Editing a nanobody against a RelE/ParE family toxin

The target is a RelE/ParE family toxin from a type II toxin-antitoxin system: MVWKSKNVRIIFKDDAKISYKRLNAIVKDQKSKNTNKSFEISLLNSIEQKISILKTNPFYGDNISKKIIPEKYDVSNLWRMEITGYWRMLYAIEGTDIEIICFILDILDHDSYNKIFRYRKR

The starting binder is a nanobody of 118 residues: QVQLQESGGGLVQAGGSLRLSCAASGTTSRITETGWYRQAPGKERELVAGITILGITWYADSVKSRFTISRDNAKNTVYLQMNSLKPEDTAVYYCAAETGGPDPEEYWGQGTQVTVSS

Predicted starting complex, target first:
Amino acid sequence: MVWKSKNVRIIFKDDAKISYKRLNAIVKDQKSKNTNKSFEISLLNSIEQKISILKTNPFYGDNISKKIIPEKYDVSNLWRMEITGYWRMLYAIEGTDIEIICFILDILDHDSYNKIFRYRKR
Amino acid sequence: QVQLQESGGGLVQAGGSLRLSCAASGTTSRITETGWYRQAPGKERELVAGITILGITWYADSVKSRFTISRDNAKNTVYLQMNSLKPEDTAVYYCAAETGGPDPEEYWGQGTQVTVSS
Repeated sequence: MVWKSKNVRIIFKDDAKISYKRLNAIVKDQKSKNTNKSFEISLLNSIEQKISILKTNPFYGDNISKKIIPEKYDVSNLWRMEITGYWRMLYAIEGTDIEIICFILDILDHDSYNKIFRYRKR
Repeated sequence: QVQLQESGGGLVQAGGSLRLSCAASGTTSRITETGWYRQAPGKERELVAGITILGITWYADSVKSRFTISRDNAKNTVYLQMNSLKPEDTAVYYCAAETGGPDPEEYWGQGTQVTVSS
């Protein structure tokens, strides 16, 4: 996928990688038992849709002010996309002359998101 | 509400240089990218260069190595340094800014004329 003549790569890091793998496993198990409708299936589908969007526009998400970026992420920029069920996907962008990398840092439910952002930089 | 004001256009001899400025005012915090576009008489408007709030840039092939886009975050201003100008660079140059998010907003300046004489 290309944005402004630059290849776009998506990389799941740390917590997001674990969450994504776990969600995929749950959905795979549900489908193997003939469950074709569930919150987890809807959530995974929403994540995949947003990933497809990021591949065509890395700047699609809401920019989080640098002043309120939680220290746990250790990044200089942070972006947020809403996904189904009031979940949030957090990512950071790194760019070079030839490519953009979107690092998916966390995939959070509503309560976890609010807790993390209330804690930041008091 | 974002307002964009271009400046720096004018008449210049071929081989010369100009620097265009695009000053943004209003509610600029949601802007994620700013670009320069140009339109010559009888031609379609075309991208010249763009820059993100992270400093990531892109250029049309016709201007690579001659034009440089940059930003001054403190002044909310984006610049286009145009070197080695050619008569075919003659056009009205427009600044455009776009917000991020799922419902992006697009803002345009009024344009500034650049004329490059032989």

The site combines the target's N-terminal stretch around Trp3 to Lys6, a loop containing Phe59 and Tyr60, and nearby residues including Asn77, Trp79, Ile93 and Gly95. At the start, the binder's CDR1 supplies a salt bridge from Glu33 to target Lys4, CDR2 makes mostly nonpolar contacts, and Pro102 in CDR3 rests against target Tyr60. Numbering runs sequentially along each chain and follows no antibody scheme. All structures, and all gains or losses in binding, are computed rather than measured. Each variant is made from and compared with the incumbent, the best design so far.

Changing binder glutamate 33 to aspartate is expected to enhance affinity greatly. The shorter acid gives up the salt bridge to target Lys4, instead touching Met1 and Val2 and hydrogen bonding to the Val2 backbone. The binder repositions, with its Leu47 reaching target Met1, Thr52 reaching Val2, and Trp58 moving from Trp3 and Lys4 to Ser5. The benefit may come from this new fit as a whole. The variant becomes the incumbent.

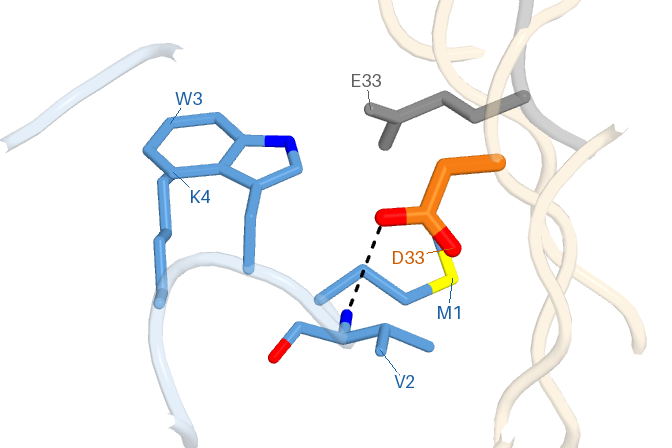
Glutamate 33 to aspartate beside target Met1 to Lys4, with the old side chain in gray, the new one in orange and target residues in blue. Here and below, any dashes link polar atoms that lie close in one sampled model; the text goes by what most predictions agree on, which may be fewer bonds.

Alanine 97 to serine is expected to reduce affinity sharply. Binder Ala97 only grazes target Met1, while serine keeps no stable contact, and binder Leu47 loses Met1 too. A hydroxyl may be unwelcome near that nonpolar side chain, though such small contact changes hardly explain so large a loss. The edit is dropped.

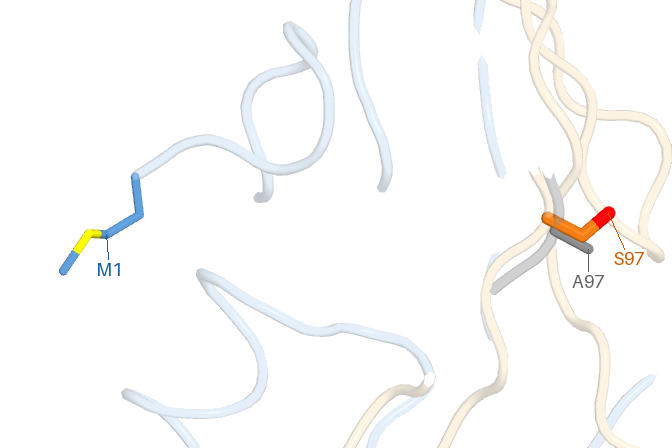
Alanine 97 to serine, shown with target Met1.

The next variant pairs aspartate 33 to phenylalanine with glycine 50 to tyrosine, and a large gain in affinity is expected. Both rings lie against target Trp3 and Lys4, and Tyr50 hydrogen bonds to the Lys4 backbone, whereas Gly50 only brushed Val2. The contacts of binder residues 33, 47 and 52 with target Met1 and Val2 go. Aromatic rings plausibly suit the indole of tryptophan and the long hydrocarbon stem of lysine, though this comparison cannot divide the credit between them. Both edits pass into the new incumbent.

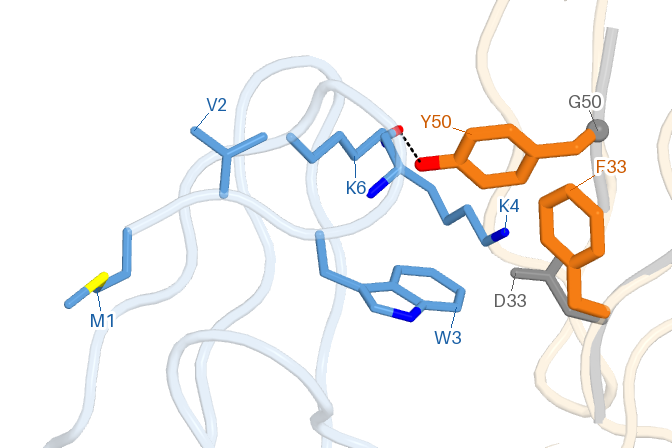
Aspartate 33 to phenylalanine and glycine 50 to tyrosine, with target Met1 to Lys4 and Lys6.

With glycine 100 to alanine in CDR3, affinity is expected to fall. Glycine skims target Phe59, and alanine adds only faint contact with Gly61 and Trp79, while binder Ile53 loses its contact with Phe59. The methyl group may crowd this corner or restrict the loop's backbone. Gly100 stays.

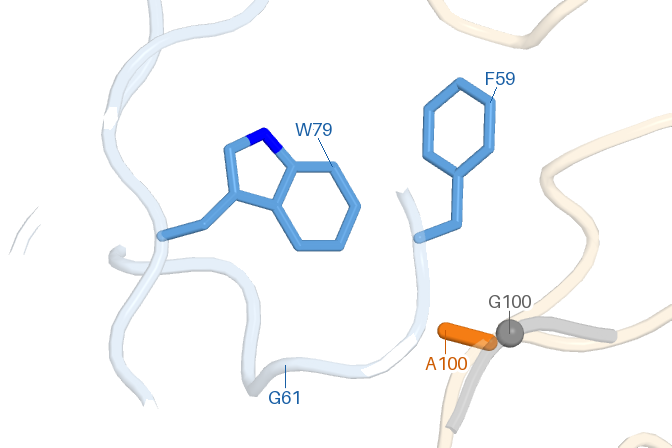
Glycine 100 to alanine near target Phe59, Gly61 and Trp79.

Glycine 55 to aspartate, glycine 101 to phenylalanine, proline 104 to tyrosine and glutamate 105 to arginine are together expected to enhance affinity. Binder residue 101 trades backbone hydrogen bonds with target Asn57 and Phe59 for contact with Asp62. Tyr104, replacing a proline that hardly reached target Asn57, lies against Tyr60 and hydrogen bonds to its backbone, while binder Pro102 loses Tyr60. Positions 55 and 105 make no lasting target contact before or after, so the rings are the likelier contributors. All four edits are carried forward in the new incumbent.

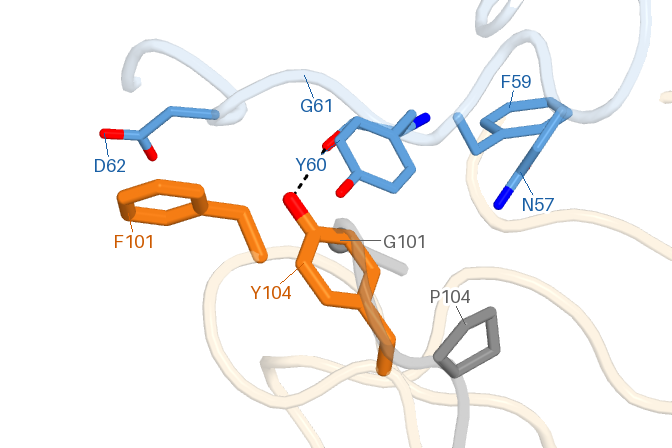
Glycine 101 to phenylalanine and proline 104 to tyrosine, with target Asn57 and Phe59 to Asp62.

Combining phenylalanine 33 to glutamine, tyrosine 50 to glycine, glutamate 98 to glutamine and phenylalanine 101 to glycine is expected to reduce affinity greatly. The binder settles differently. Its Gln33 and Gln98 hydrogen bond to target Trp3, but the incumbent's salt bridge from Glu98 to target Lys4 disappears, as do the bonds from Tyr50 and Tyr104 to the target backbone. The new polar contacts apparently cannot make up for these losses and three missing rings. The incumbent stands.

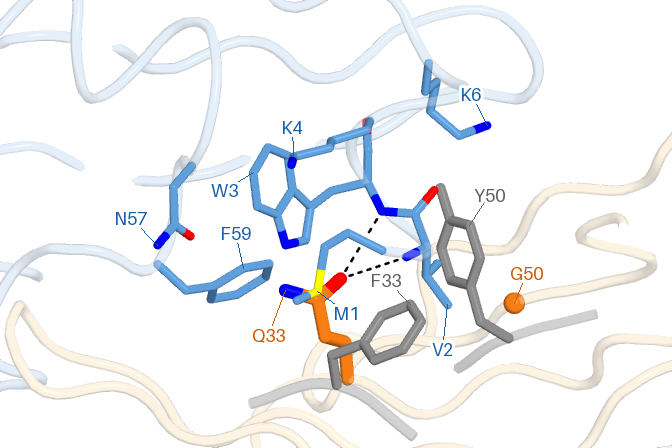
Phenylalanine 33 to glutamine and tyrosine 50 to glycine, with target residues including Val2, Trp3 and Lys4.

Phenylalanine 101 to glycine, made alone, is expected to reduce affinity. Contact with target Asp62 gives way to backbone hydrogen bonds with Phe59 and Tyr60. Binder Pro102 returns to target Tyr60, and Tyr104 loses both its interactions there. This suggests that Phe101 helps partly by holding CDR3 in a shape that presents Tyr104, and it is retained.

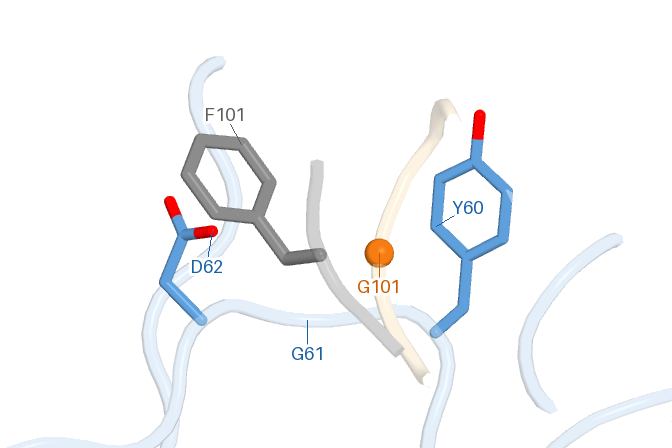
Phenylalanine 101 to glycine beside target Tyr60, Gly61 and Asp62.

For phenylalanine 33 to methionine with tyrosine 50 to glutamine, the expectation is much lower affinity. The variant cannot be placed reliably on the target, so its contacts are unknown. Flexible chains may be poor substitutes for the two rings that cover target Trp3 and Lys4. Neither edit is kept.

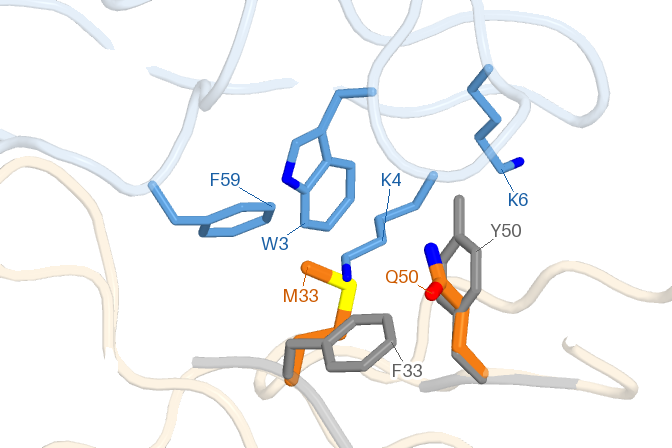
Phenylalanine 33 to methionine and tyrosine 50 to glutamine, overlaid on the incumbent's pose with target Trp3, Lys4, Lys6 and Phe59.

Threonine 52 to asparagine with tyrosine 104 to phenylalanine is expected to reduce affinity markedly. Binder Asn52 keeps target Phe59 but loses Trp3, and binder Ile56 loses target Lys6. Phe104 still meets target Tyr60 but has no hydroxyl for the backbone hydrogen bond. Either edit could be responsible, and both are discarded.

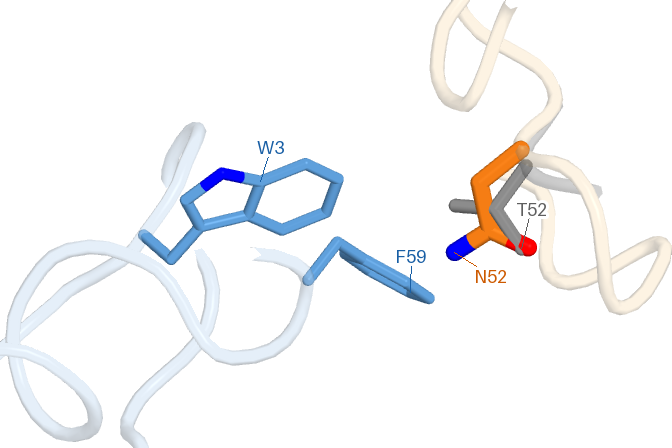
Threonine 52 to asparagine, shown with target Trp3 and Phe59.

On its own, tyrosine 50 to glutamine is expected to cut affinity steeply. Glutamine still touches target Trp3 but loses both the contact with Lys4 and the hydrogen bond to its backbone. It can donate hydrogen bonds, but seems to lack the reach and flat surface needed here. Tyr50 remains.

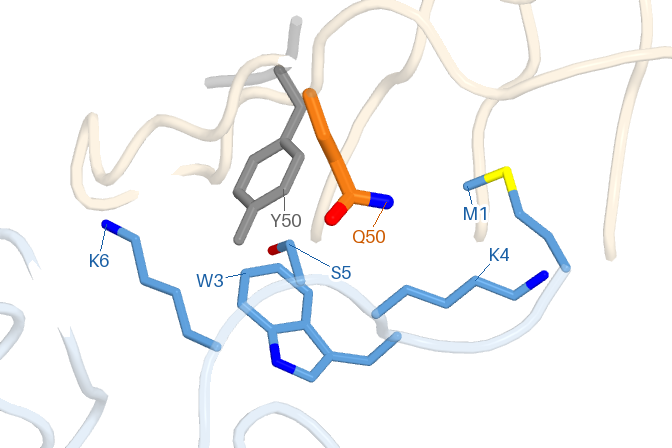
Tyrosine 50 to glutamine, with target Met1 and Trp3 to Lys6.

A CDR2 variant combines tyrosine 50 to tryptophan, threonine 52 to valine, isoleucine 56 to leucine and tryptophan 58 to glutamine, and is expected to reduce affinity greatly. Binder Trp50 preserves the tyrosine's interactions and adds target Lys6, and Val52 keeps the threonine's partners. However, Leu56 loses target Lys6, Gln58 hydrogen bonds to Lys6 but leaves Ser5, and the backbone bond from binder Thr57 to Lys6 breaks. Disruption along this edge may be the cost, so tryptophan at 50 cannot be judged separately. The incumbent is unchanged.

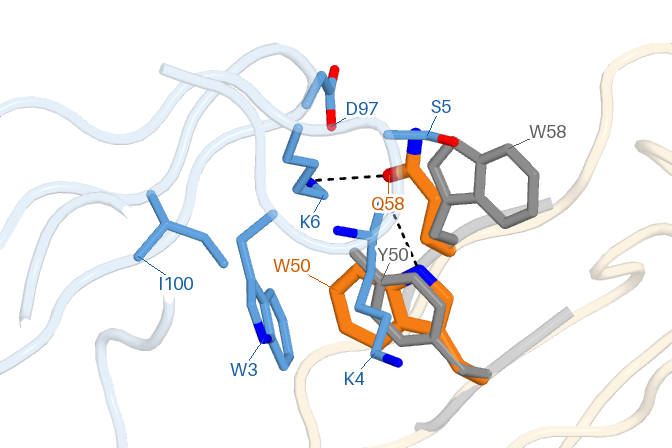
Tyrosine 50 to tryptophan and tryptophan 58 to glutamine, with target residues including Trp3 to Lys6.

A large drop in affinity is expected from threonine 52 to phenylalanine, isoleucine 53 to valine, leucine 54 to threonine and glycine 100 to tyrosine. The new rings both reach target Trp3 and Phe59, and binder Arg30 gains a salt bridge to target Asp62. Yet binder Phe33 and Tyr50 lose Trp3, and Tyr104 loses its hydrogen bond, while the smaller Val53 and Thr54 give up target Phe59 and Ile93, respectively. The added bulk appears to displace established contacts. These edits are set aside.

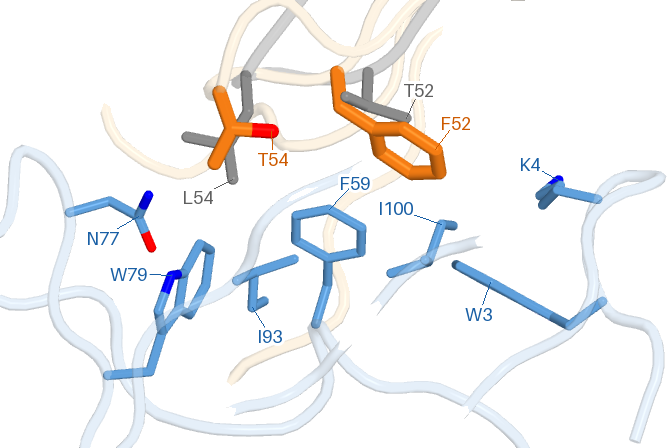
Threonine 52 to phenylalanine and leucine 54 to threonine, with target residues including Trp3, Phe59, Asn77 and Ile93.

Phenylalanine 33 to glutamine, tyrosine 50 to glycine, phenylalanine 101 to glycine and tyrosine 104 to glutamine are jointly expected to reduce affinity sharply. The binder moves, regaining contacts with target Met1 and Val2, while Gln104 leaves target Tyr60 and only brushes Asn57. Binder Glu98 loses its salt bridge to target Lys4 despite being unedited, which suggests that the bridge depends on the fit the rings provide. The incumbent holds.

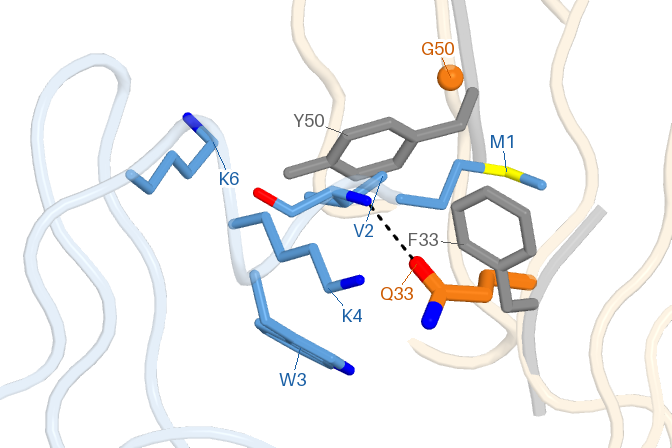
Phenylalanine 33 to glutamine and tyrosine 50 to glycine, shown with target Met1 to Lys4 and Lys6.

Affinity is expected to fall greatly with phenylalanine 33 to asparagine, tyrosine 50 to glycine, tryptophan 58 to phenylalanine and phenylalanine 101 to glycine. Binder Asn33 and Gly50 scarcely reach the target, and Phe58 keeps target Ser5 but not Lys6. The binder again sits differently and loses its Glu98 salt bridge. The smaller side chains probably leave too much of the target's N-terminal stretch uncovered. None is adopted.

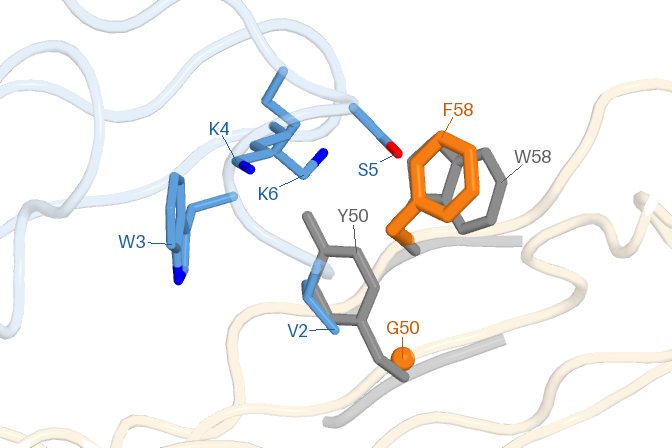
Tryptophan 58 to phenylalanine and tyrosine 50 to glycine along target Val2 to Lys6.

Threonine 57 to methionine plus tyrosine 104 to serine is expected to reduce affinity substantially. Binder residue 57 keeps its hydrogen bond to target Lys6, as a bond made through the backbone can. Ser104 no longer engages the target, although binder Phe101 gains Gly61. Losing target Tyr60 is the more visible explanation, but the edits are not tested separately. Both are dropped.

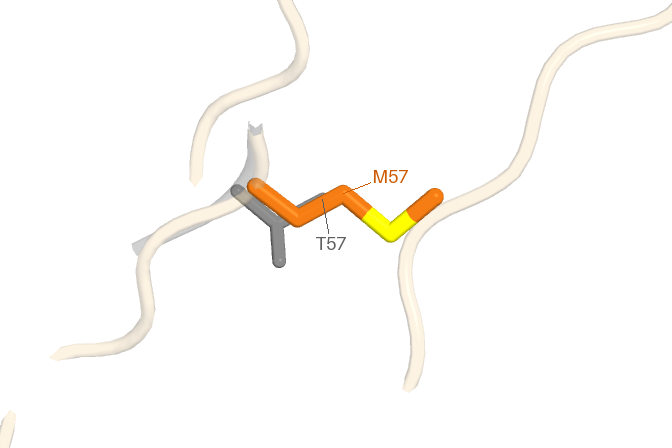
Threonine 57 to methionine, with no target residue near enough to be drawn.

Together, phenylalanine 33 to leucine, isoleucine 53 to proline, phenylalanine 101 to aspartate and tyrosine 104 to histidine are expected to reduce affinity greatly. No dependable binding arrangement emerges, so explanations are tentative. Proline could distort CDR2, and binder Asp101 could be repelled by target Asp62. The incumbent stays.

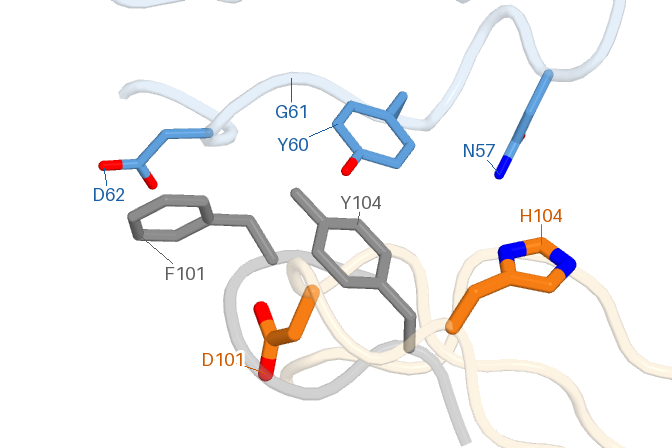
Phenylalanine 101 to aspartate and tyrosine 104 to histidine, overlaid on the incumbent's pose with target Asn57 and Tyr60 to Asp62.

Phenylalanine 33 to tyrosine is expected to leave affinity about the same. Either ring rests against target Trp3 and Lys4, and the hydroxyl adds no hydrogen bond to the target. The ring seems to be the feature that matters, and the incumbent keeps Phe33.

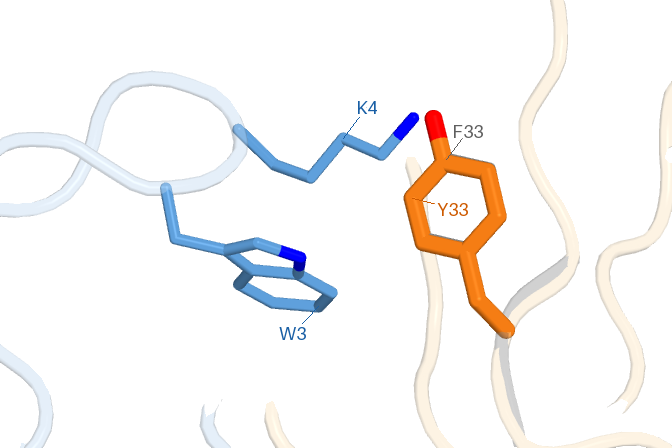
Phenylalanine 33 to tyrosine beside target Trp3 and Lys4.

Tyrosine 50 to alanine is expected to reduce affinity severely. The methyl group makes no lasting target contact, forfeiting Trp3, Lys4 and the backbone hydrogen bond. As with glutamine, the neighboring binder Phe33 apparently cannot compensate. Tyr50 is kept.

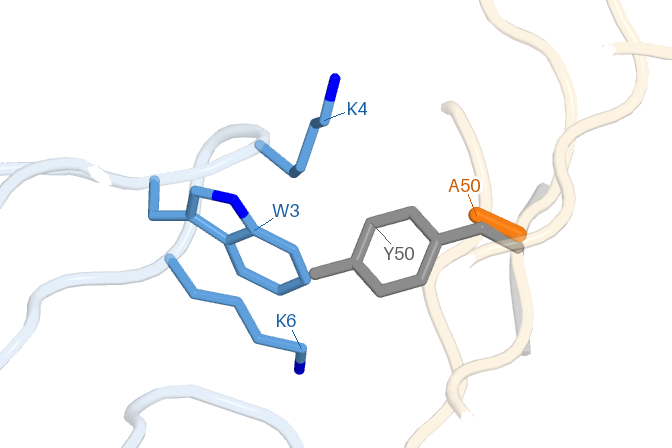
Tyrosine 50 to alanine, with target Trp3, Lys4 and Lys6.

The best design overall carries Phe33, Tyr50, Asp55, Phe101, Tyr104 and Arg105. Its interface is modelled with confidence, and it is expected to have much higher affinity than the starting nanobody: QVQLQESGGGLVQAGGSLRLSCAASGTTSRITFTGWYRQAPGKERELVAYITILDITWYADSVKSRFTISRDNAKNTVYLQMNSLKPEDTAVYYCAAETGFPDYREYWGQGTQVTVSS

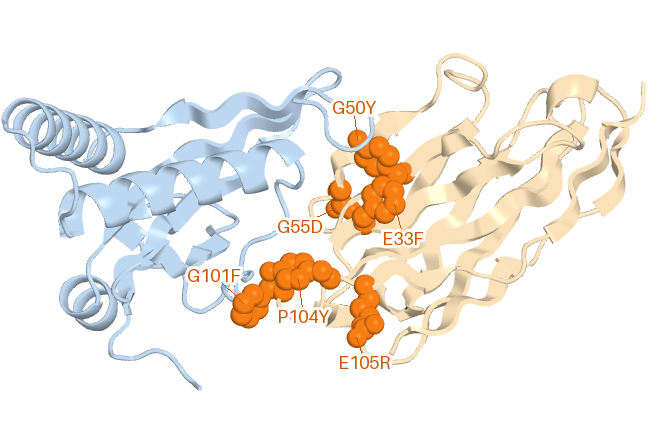
The whole final complex, with the target in pale blue, the binder in pale orange and the side chains that differ from the start as orange spheres.

The predictions favor a binder that covers two patches of this target with aromatic rings. At target Trp3 and Lys4, binder position 33 takes phenylalanine or tyrosine, and position 50 favors tyrosine, which combines surface contact with a hydrogen bond to the target backbone. Binder Glu98 adds a salt bridge to Lys4. At target Tyr60 to Asp62, the favored pair is Phe101 and Tyr104, with the evidence for Tyr104 coming only from combined edits.

Around these rings, the favored design keeps compact Thr32 and Thr52 against target Phe59, and hydrophobic Ile53 and Leu54 across target Phe59, Asn77, Trp79 and Ile93. Binder Ile56, Trp58 and the backbone of residue 57 hold target Lys6. The predictions argue against glutamine or alanine at binder position 50, glycine at 101, added bulk at 100 and, in the earlier design where it is tested, serine at 97. They also disfavor exchanging several rings for small or polar side chains, even when new hydrogen bonds appear.